# Fitting a nanobody to a nuclear transport factor 2 family protein

Tryptophan poses a mixed chemical problem for a binder: its broad ring is hydrophobic, yet its edge carries a hydrogen-bond donor. The site on this target, a bacterial nuclear transport factor 2 family protein, held several tryptophans among aliphatic side chains and lysines, spread over helix, strand and loop.

Target sequence: MKLQNVFIGVLCLACFTTVQAQSDKEQVQAAILDYVEGIYEVQPERIKRSVHPQLMKKGFWRPQDQSAYKDETVMTFDQLVELAGKWNAKGWLPEDAPKEIEIYDVLDKTAVAKLTAYWGVDYFHLAKYDDKWMITNVLWQSLPAQEKVAQND

Starting nanobody (VHH): EVQLVESGGGLVQPGGSLTLSCAASGSFGIIPVMAWYRQAPGKKRELVAEIFMAGKINYMDSVKGRFTISRDNAKNSVYLQMNSLRAEDTAVYYCAAEALNGAFVGDLHWGQGTLVTVSS

This is the structural model for those sequences.
Amino acid sequence: MKLQNVFIGVLCLACFTTVQAQSDKEQVQAAILDYVEGIYEVQPERIKRSVHPQLMKKGFWRPQDQSAYKDETVMTFDQLVELAGKWNAKGWLPEDAPKEIEIYDVLDKTAVAKLTAYWGVDYFHLAKYDDKWMITNVLWQSLPAQEKVAQND
Amino acid sequence: EVQLVESGGGLVQPGGSLTLSCAASGSFGIIPVMAWYRQAPGKKRELVAEIFMAGKINYMDSVKGRFTISRDNAKNSVYLQMNSLRAEDTAVYYCAAEALNGAFVGDLHWGQGTLVTVSS
Repeated sequence: MKLQNVFIGVLCLACFTTVQAQSDKEQVQAAILDYVEGIYEVQPERIKRSVHPQLMKKGFWRPQDQSAYKDETVMTFDQLVELAGKWNAKGWLPEDAPKEIEIYDVLDKTAVAKLTAYWGVDYFHLAKYDDKWMITNVLWQSLPAQEKVAQND
Repeated sequence: EVQLVESGGGLVQPGGSLTLSCAASGSFGIIPVMAWYRQAPGKKRELVAEIFMAGKINYMDSVKGRFTISRDNAKNSVYLQMNSLRAEDTAVYYCAAEALNGAFVGDLHWGQGTLVTVSS
């Protein structure tokens, strides 16, 4: 029996208990991942930890088979938390749904980013509160219609 | 407002076939789920089949192998091909859709129903 070889792997894991603070950019990306994955994966707690309770969210959407956008819609923090619990609750979302994050700028207290998701494009403002980055504003729209007119001439 | 319009019901002999159709119209962003329910006299409304936007399909056990659900995402339409019909399939069939508006709030919507009678 080779009991001495069983304990070597356990000691190596203990060496990684040191916690490092994430950079501001990493925290901003993590907040946006919490937002999109909280909705995709039906995990409203990820919205609660990444979105400021005084959220200002509004956007424009286009009904299927129509070219015109509807009037602006507004959503509160509580409505967004509820949406995260319902939107994909039946698991209808394709596994390849996009969640592309582009971080445009990160300063000491504020940040600007873009998410491309299944529903369209979200523009985010984030702010840092007591060393925690939170989403404060979402301005979004459904994807633009593909325009192919006038390419033939 | 989402509107669902069914067609294709009627009287058919046992072993016969029918195709039900339903088209969605109105104000919605996407329709993740379209479905057929049925309600026989004196019974609860029950899910017959559902089809997801990405193609996942679920059937109730008693219709597997006899019924085929399909959808046309471009037309926002759902179809139920019903083969080898039996007397117990007699019911009012309802189209249903879970539609999301631009605020990502989904509601279940129902059509008026179409009667299918399987009788000698």

All structures and binding outcomes here were predicted by computer, not measured. Numbering is sequential along each chain and follows no antibody scheme.

At the start, the binder's CDR1 and CDR2 loops lay mainly against target residues K90 to P94 and Y118, while F104 in CDR3 reached target L83, W87, W119 and W140. Each variant was compared with the template, the best design up to that point, and replaced it only if it ranked higher.

## 1. M53N and F104P

The binder was modified through M53N and F104P, and its predicted affinity fell. Binder M53 had rested on target Y118, and F104 among a leucine and three tryptophans. The variant could not be placed reliably. Both mutations removed hydrophobic surface, and proline also restricts the backbone, so either could have been responsible.

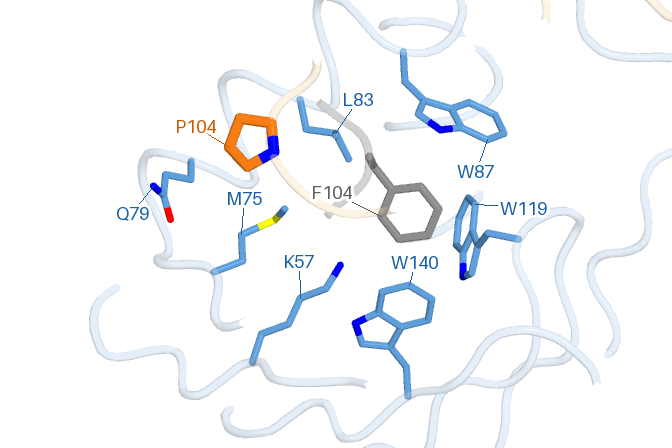
F104P near target L83, W87, W119 and W140, with the variant laid onto the template's pose, the old side chain gray, the new one orange and target residues blue. The close-ups each come from a single predicted structure, whose polar contacts are dashed; the text follows the consensus of the predictions, so the two can differ.

## 2. P32Y and G102V

When the P32Y/G102V variant was assessed, it was predicted to bind less strongly than the template. Binder P32 had lain against target W92, while G102 grazed target W61 and W140. No dependable structure emerged. Added bulk or altered loop shape may have mattered, since proline and glycine both have unusual backbone preferences.

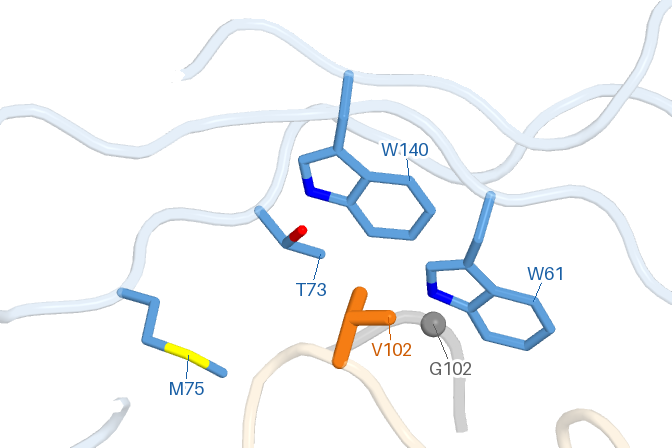
G102V beside target W61, T73, M75 and W140.

## 3. I30T and V105I

The computed effect of I30T and V105I on binding was roughly neutral, and the template stayed. Threonine at binder position 30 lost target W92 and only brushed Y118. Meanwhile I105 reached target W87 and W92, where valine had merely skimmed L83. A hydrophobic gain in one loop may have offset a loss in another.

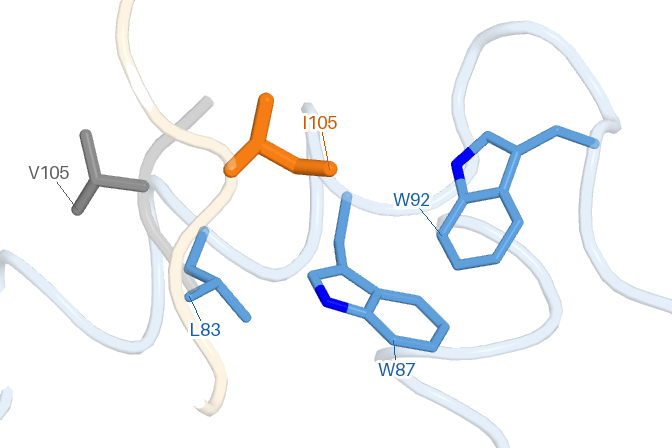
V105I with target L83, W87 and W92.

## 4. F28I and G106I

The F28I/G106I variant was expected to bind more strongly, and it became the template. Binder G106 had made no lasting contact, whereas isoleucine settled against target W87. Binder I28 gave up the packing and backbone hydrogen bond that F28 had made with target Q64.

The wider interface also shifted. Binder A103 gained a backbone hydrogen bond to target W87 and contact with W140, and binder M53 reached target P94. Binder I30, L100 and N101 lost their packing against target W92, W87 and W61, respectively. Better coverage of W87 was a plausible cause of the gain, although neither mutation was tested alone.

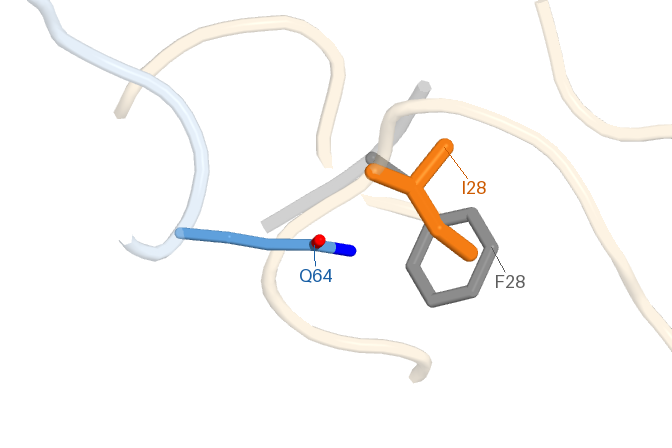
F28I near target Q64, with the old binder laid onto the new pose.

## 5. I28Q and G102D

With I28Q and G102D, modelled affinity fell sharply. Binder I28 and G102 had only brushed target Q64 and W61, respectively, so lost contacts explained little, and the variant had no trustworthy pose. Aspartate may have brought a poorly hydrated charge near the aromatic surface, or strained a turn suited to glycine.

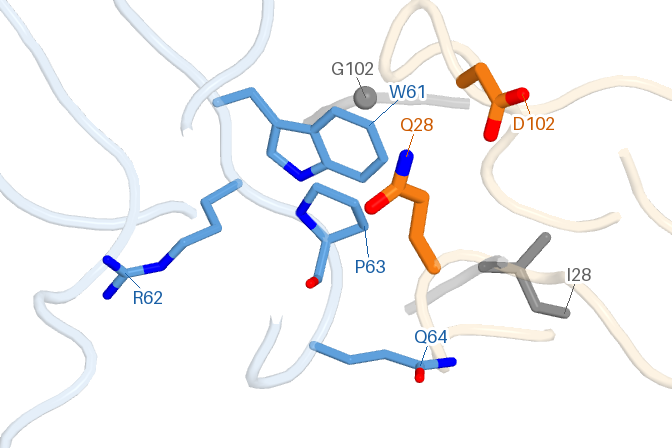
I28Q and G102D near target W61, R62, P63 and Q64, with the variant laid onto the template's pose.

## 6. M53E and G102F

The M53E/G102F variant bound less strongly than the template in the prediction. Binder M53 had by now been resting on target W92 and P94, nonpolar partners ill suited to a carboxylate. Phenylalanine also replaced the binder's small glycine near target W61. Without a reliable pose or single mutations, the two possible costs could not be separated.

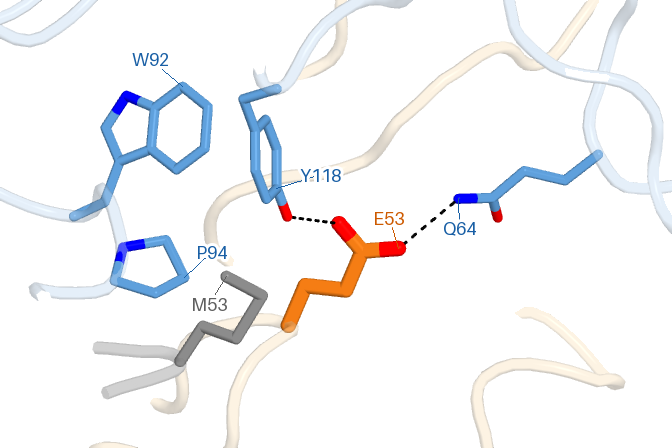
M53E with target Q64, W92, P94 and Y118.

## 7. A54I

The effect of A54I on predicted binding was positive, and the mutation was carried forward. In the template, alanine had scarcely reached target W92; isoleucine lay against both W92 and P94, while binder M53 lost its contact with P94. The gain belonged to this single mutation, probably because the longer, branched side chain covered more of the target loop's nonpolar surface.

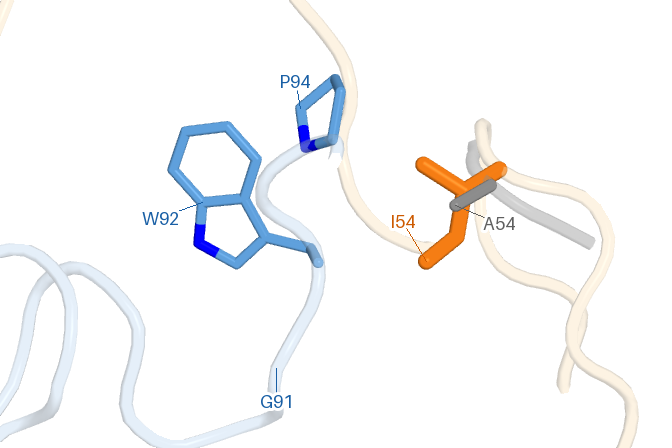
A54I beside target G91, W92 and P94.

## 8. P32M and F104W

The P32M/F104W variant was expected to show stronger binding, and it became the template. Binder M32 met target W92 just as proline had. Binder W104 kept the phenylalanine's contacts with target M75, L83, W87, W119 and W140, and added packing against K57 and a hydrogen bond to E72. Binder M53 also regained target P94. The larger ring and its NH donor offered the likelier explanation, though this pair alone could not establish it.

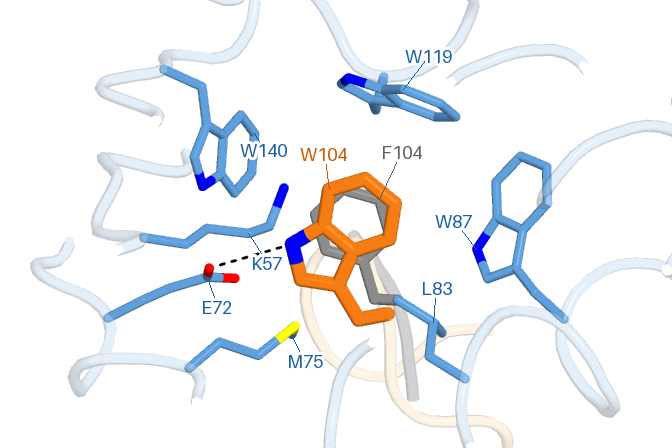
F104W among target K57, E72, M75, L83, W87, W119 and W140.

## 9. L100Y and G102D

The binder was altered through L100Y and G102D, and its computed affinity dropped steeply. Binder L100 had leaned on target W92, and G102 had lain at the edge of target W61. The new arrangement was uncertain. Aspartate again accompanied a large loss, but the rigid tyrosine might also have fitted poorly in place of leucine.

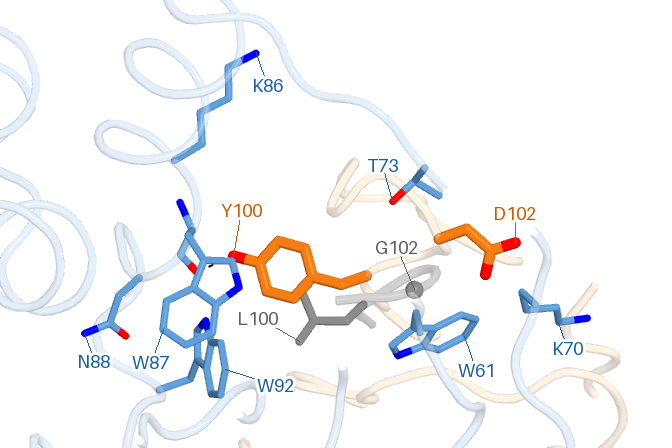
L100Y and G102D with target W61, T73, W87 and W92.

## 10. M32P

Assessed alone, the reversion M32P was predicted to bind about as strongly as the template, which kept its methionine. Both side chains rested on target W92, so either seemed to supply enough nonpolar surface. This equivalence pointed to F104W as the source of the gain in variant 8.

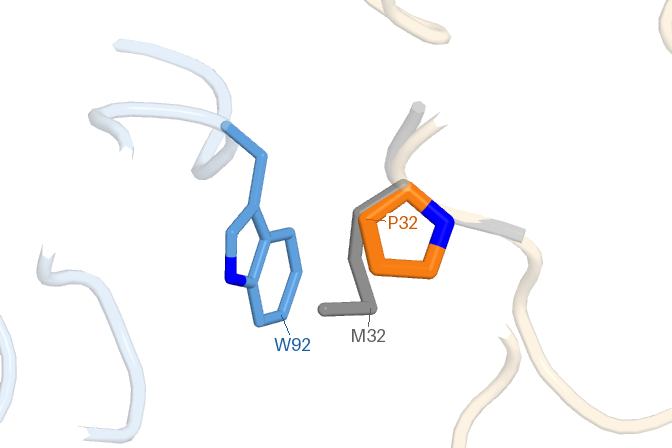
M32P next to target W92.

## 11. F52W and W104L

The modelled effect of F52W and W104L on binding was strongly negative. Binder F52 had lain against target K90 and W92, and W104 had occupied the tryptophan-lined pocket. No reliable complex was obtained. Leucine probably underfilled that pocket and could offer no side-chain hydrogen bond, while the larger ring at position 52 may have crowded the target loop.

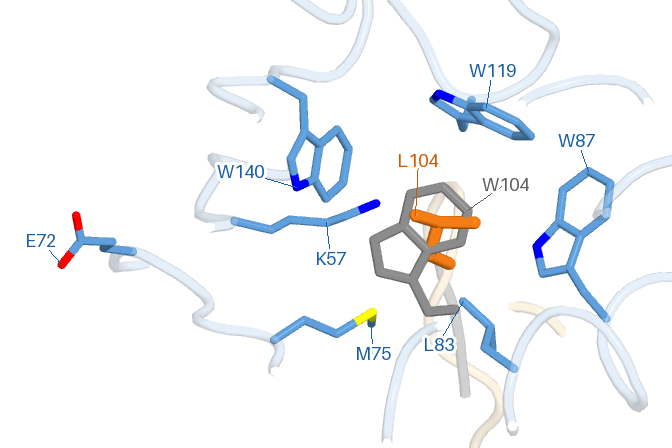
W104L among target K57, E72, M75, L83, W87, W119 and W140.

## 12. M53S and W104F

The M53S/W104F variant was expected to bind far more weakly than the template. Binder S53 only grazed target W92, where methionine had covered W92 and P94. Binder F104 kept the pocket's hydrophobic contacts but lost target K57 and the hydrogen bond to E72. Contact thus thinned at two separate patches, and both losses may have contributed.

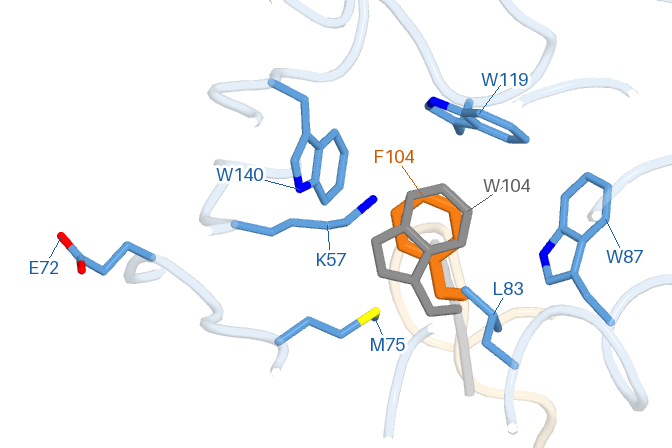
W104F with target K57, E72, M75, L83, W87, W119 and W140.

## 13. V33G and G102L

After V33G and G102L were introduced, predicted affinity fell a long way. Binder V33 and G102 had made only glancing contact with target K90 and W61, respectively, and the variant could not be positioned with confidence. Contacts did not explain the loss; adding a glycine to one loop and removing one from another may have disturbed their shapes.

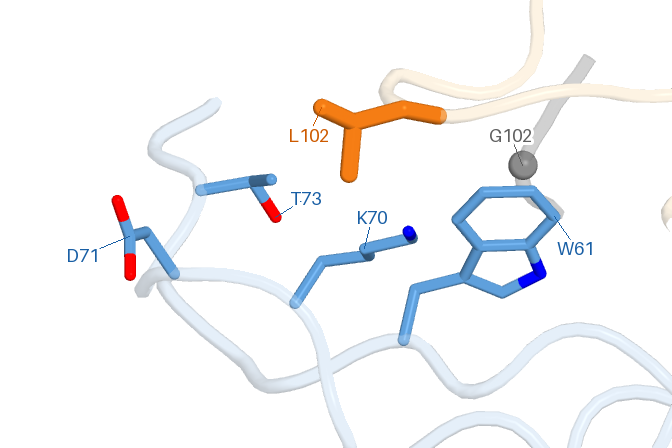
G102L near target W61, K70, D71 and T73.

## 14. M32T and F52H

On assessment, the M32T/F52H variant was computed to bind much less strongly. Binder M32 and F52 had both touched target W92, with F52 also meeting K90. Making two neighbours of the same ring more polar may have weakened that patch, although there was no dependable structure to confirm it.

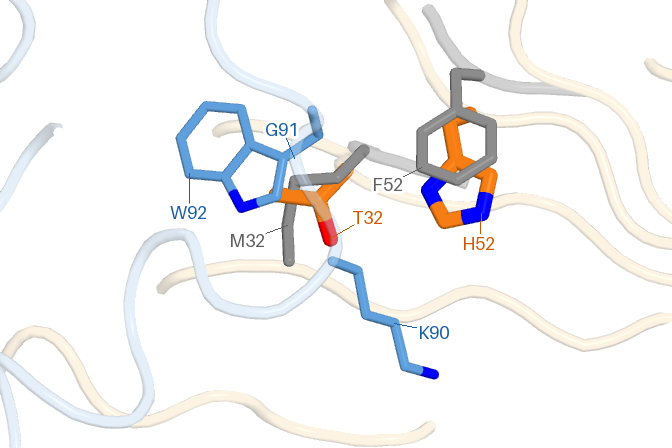
F52H and M32T beside target K90, G91 and W92.

## 15. W104M and I106F

The predicted effect of W104M and I106F on binding was markedly negative. Binder W104 and I106 had both pressed against target W87, and the variant's placement was unresolved. Flexible methionine probably could not reproduce the broad face of an indole, and phenylalanine may have been awkward at position 106. Keeping both positions hydrophobic was not enough.

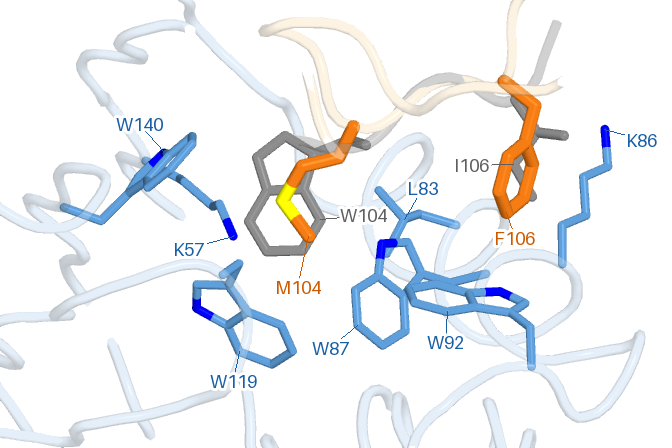
W104M and I106F with target L83, W87, W92, W119 and W140.

## 16. I30S and M32V

The I30S/M32V variant was expected to bind on a par with the template and was not carried forward. Binder S30 lost target Y118, while V32 maintained contact with target W92. Binder E50 gained a salt bridge to target K90, and binder F52 and I106 reached target G91 and W92, respectively. Against this, binder M53 lost target W92 and P94, and binder W104 lost target K57. These changes may have roughly cancelled.

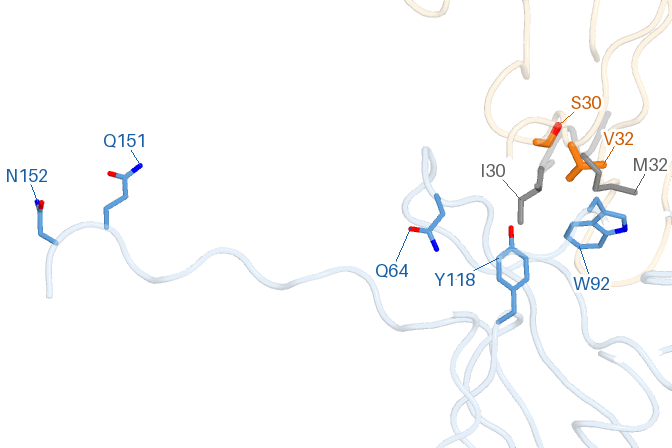
I30S and M32V near target Q64, W92 and Y118.

## 17. M32P and F52T

The binder was modified through M32P and F52T, its predicted affinity rose, and the variant became the template. Binder P32 and T52 both retained target W92. Target K90 lost its packing against binder positions 52 and 98, but now lay against binder V33 and formed a salt bridge with binder E50.

Because M32P alone had been neutral, F52T was the probable cause. A small, branched side chain may have let the lysine reach new partners, room that the rings of phenylalanine, histidine and tryptophan would less readily provide.

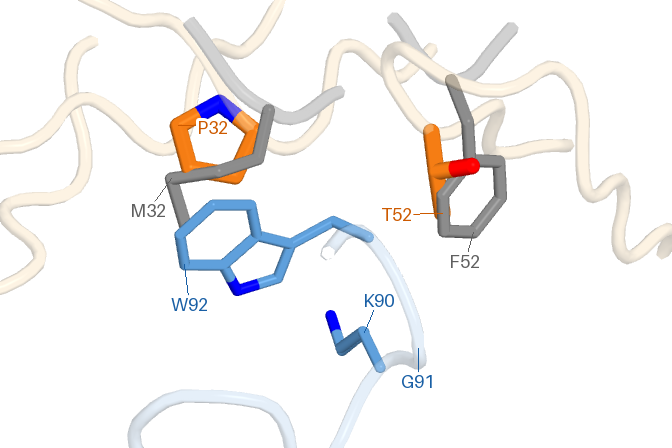
F52T and M32P with target K90, G91 and W92.

## 18. G102L and W104I

The G102L/W104I variant was modelled as binding less strongly than the template. Binder L102 found room against target W61 and T73. Binder I104, however, kept only target M75, L83 and W140, losing K57, W87 and W119, and binder I106 also lost target W87. The leucine's new contacts apparently did not compensate for a poorly filled pocket.

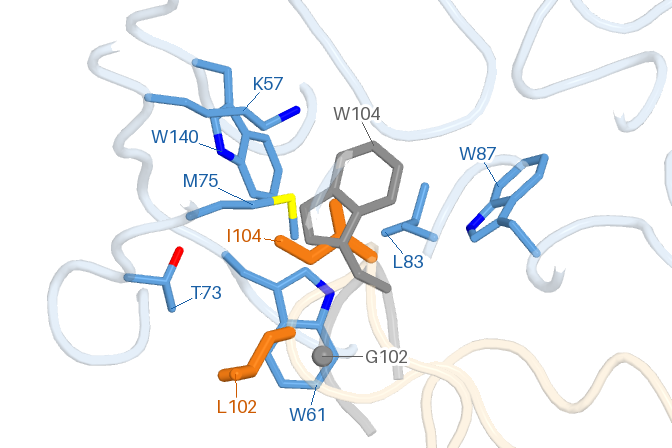
W104I and G102L among target K57, W61, T73, M75, L83, W87 and W140.

## The final design and what the target wants

Variant 17 was the best design overall. It carried F28I, F52T, A54I, F104W and G106I, had a confidently modelled interface, and was predicted to bind far more strongly than the start.

Final sequence: EVQLVESGGGLVQPGGSLTLSCAASGSIGIIPVMAWYRQAPGKKRELVAEITMIGKINYMDSVKGRFTISRDNAKNSVYLQMNSLRAEDTAVYYCAAEALNGAWVIDLHWGQGTLVTVSS

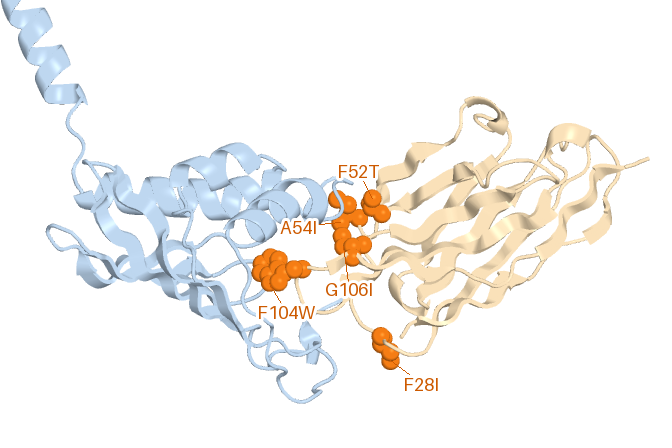
The whole final complex, with the target pale blue, the binder pale orange and the side chains that differ from the start as orange spheres.

The predictions favored tryptophan at binder position 104, in the pocket formed by target K57, M75, L83, W87, W119 and W140. Its hydrogen bond to target E72 was absent from the final complex, suggesting that size and shape mattered more. Beside it, binder I106 and the backbone of A103 held target W87.

On the target loop from K90 to P94, the predictions favored isoleucine at binder position 54, with nonpolar M53 and compact T52 alongside. Binder V33 packed against target K90, while binder E50 and E98 paired with its charge. Binder position 32 accepted proline, methionine or, in one pair, valine, and position 30 also appeared tolerant.

The changes to avoid were smaller side chains at binder position 104, polar ones at 53, and replacements for G102, especially aspartate. Every variant carrying one of these was predicted to bind more weakly, although each also carried a second mutation, so the individual costs remained inferences.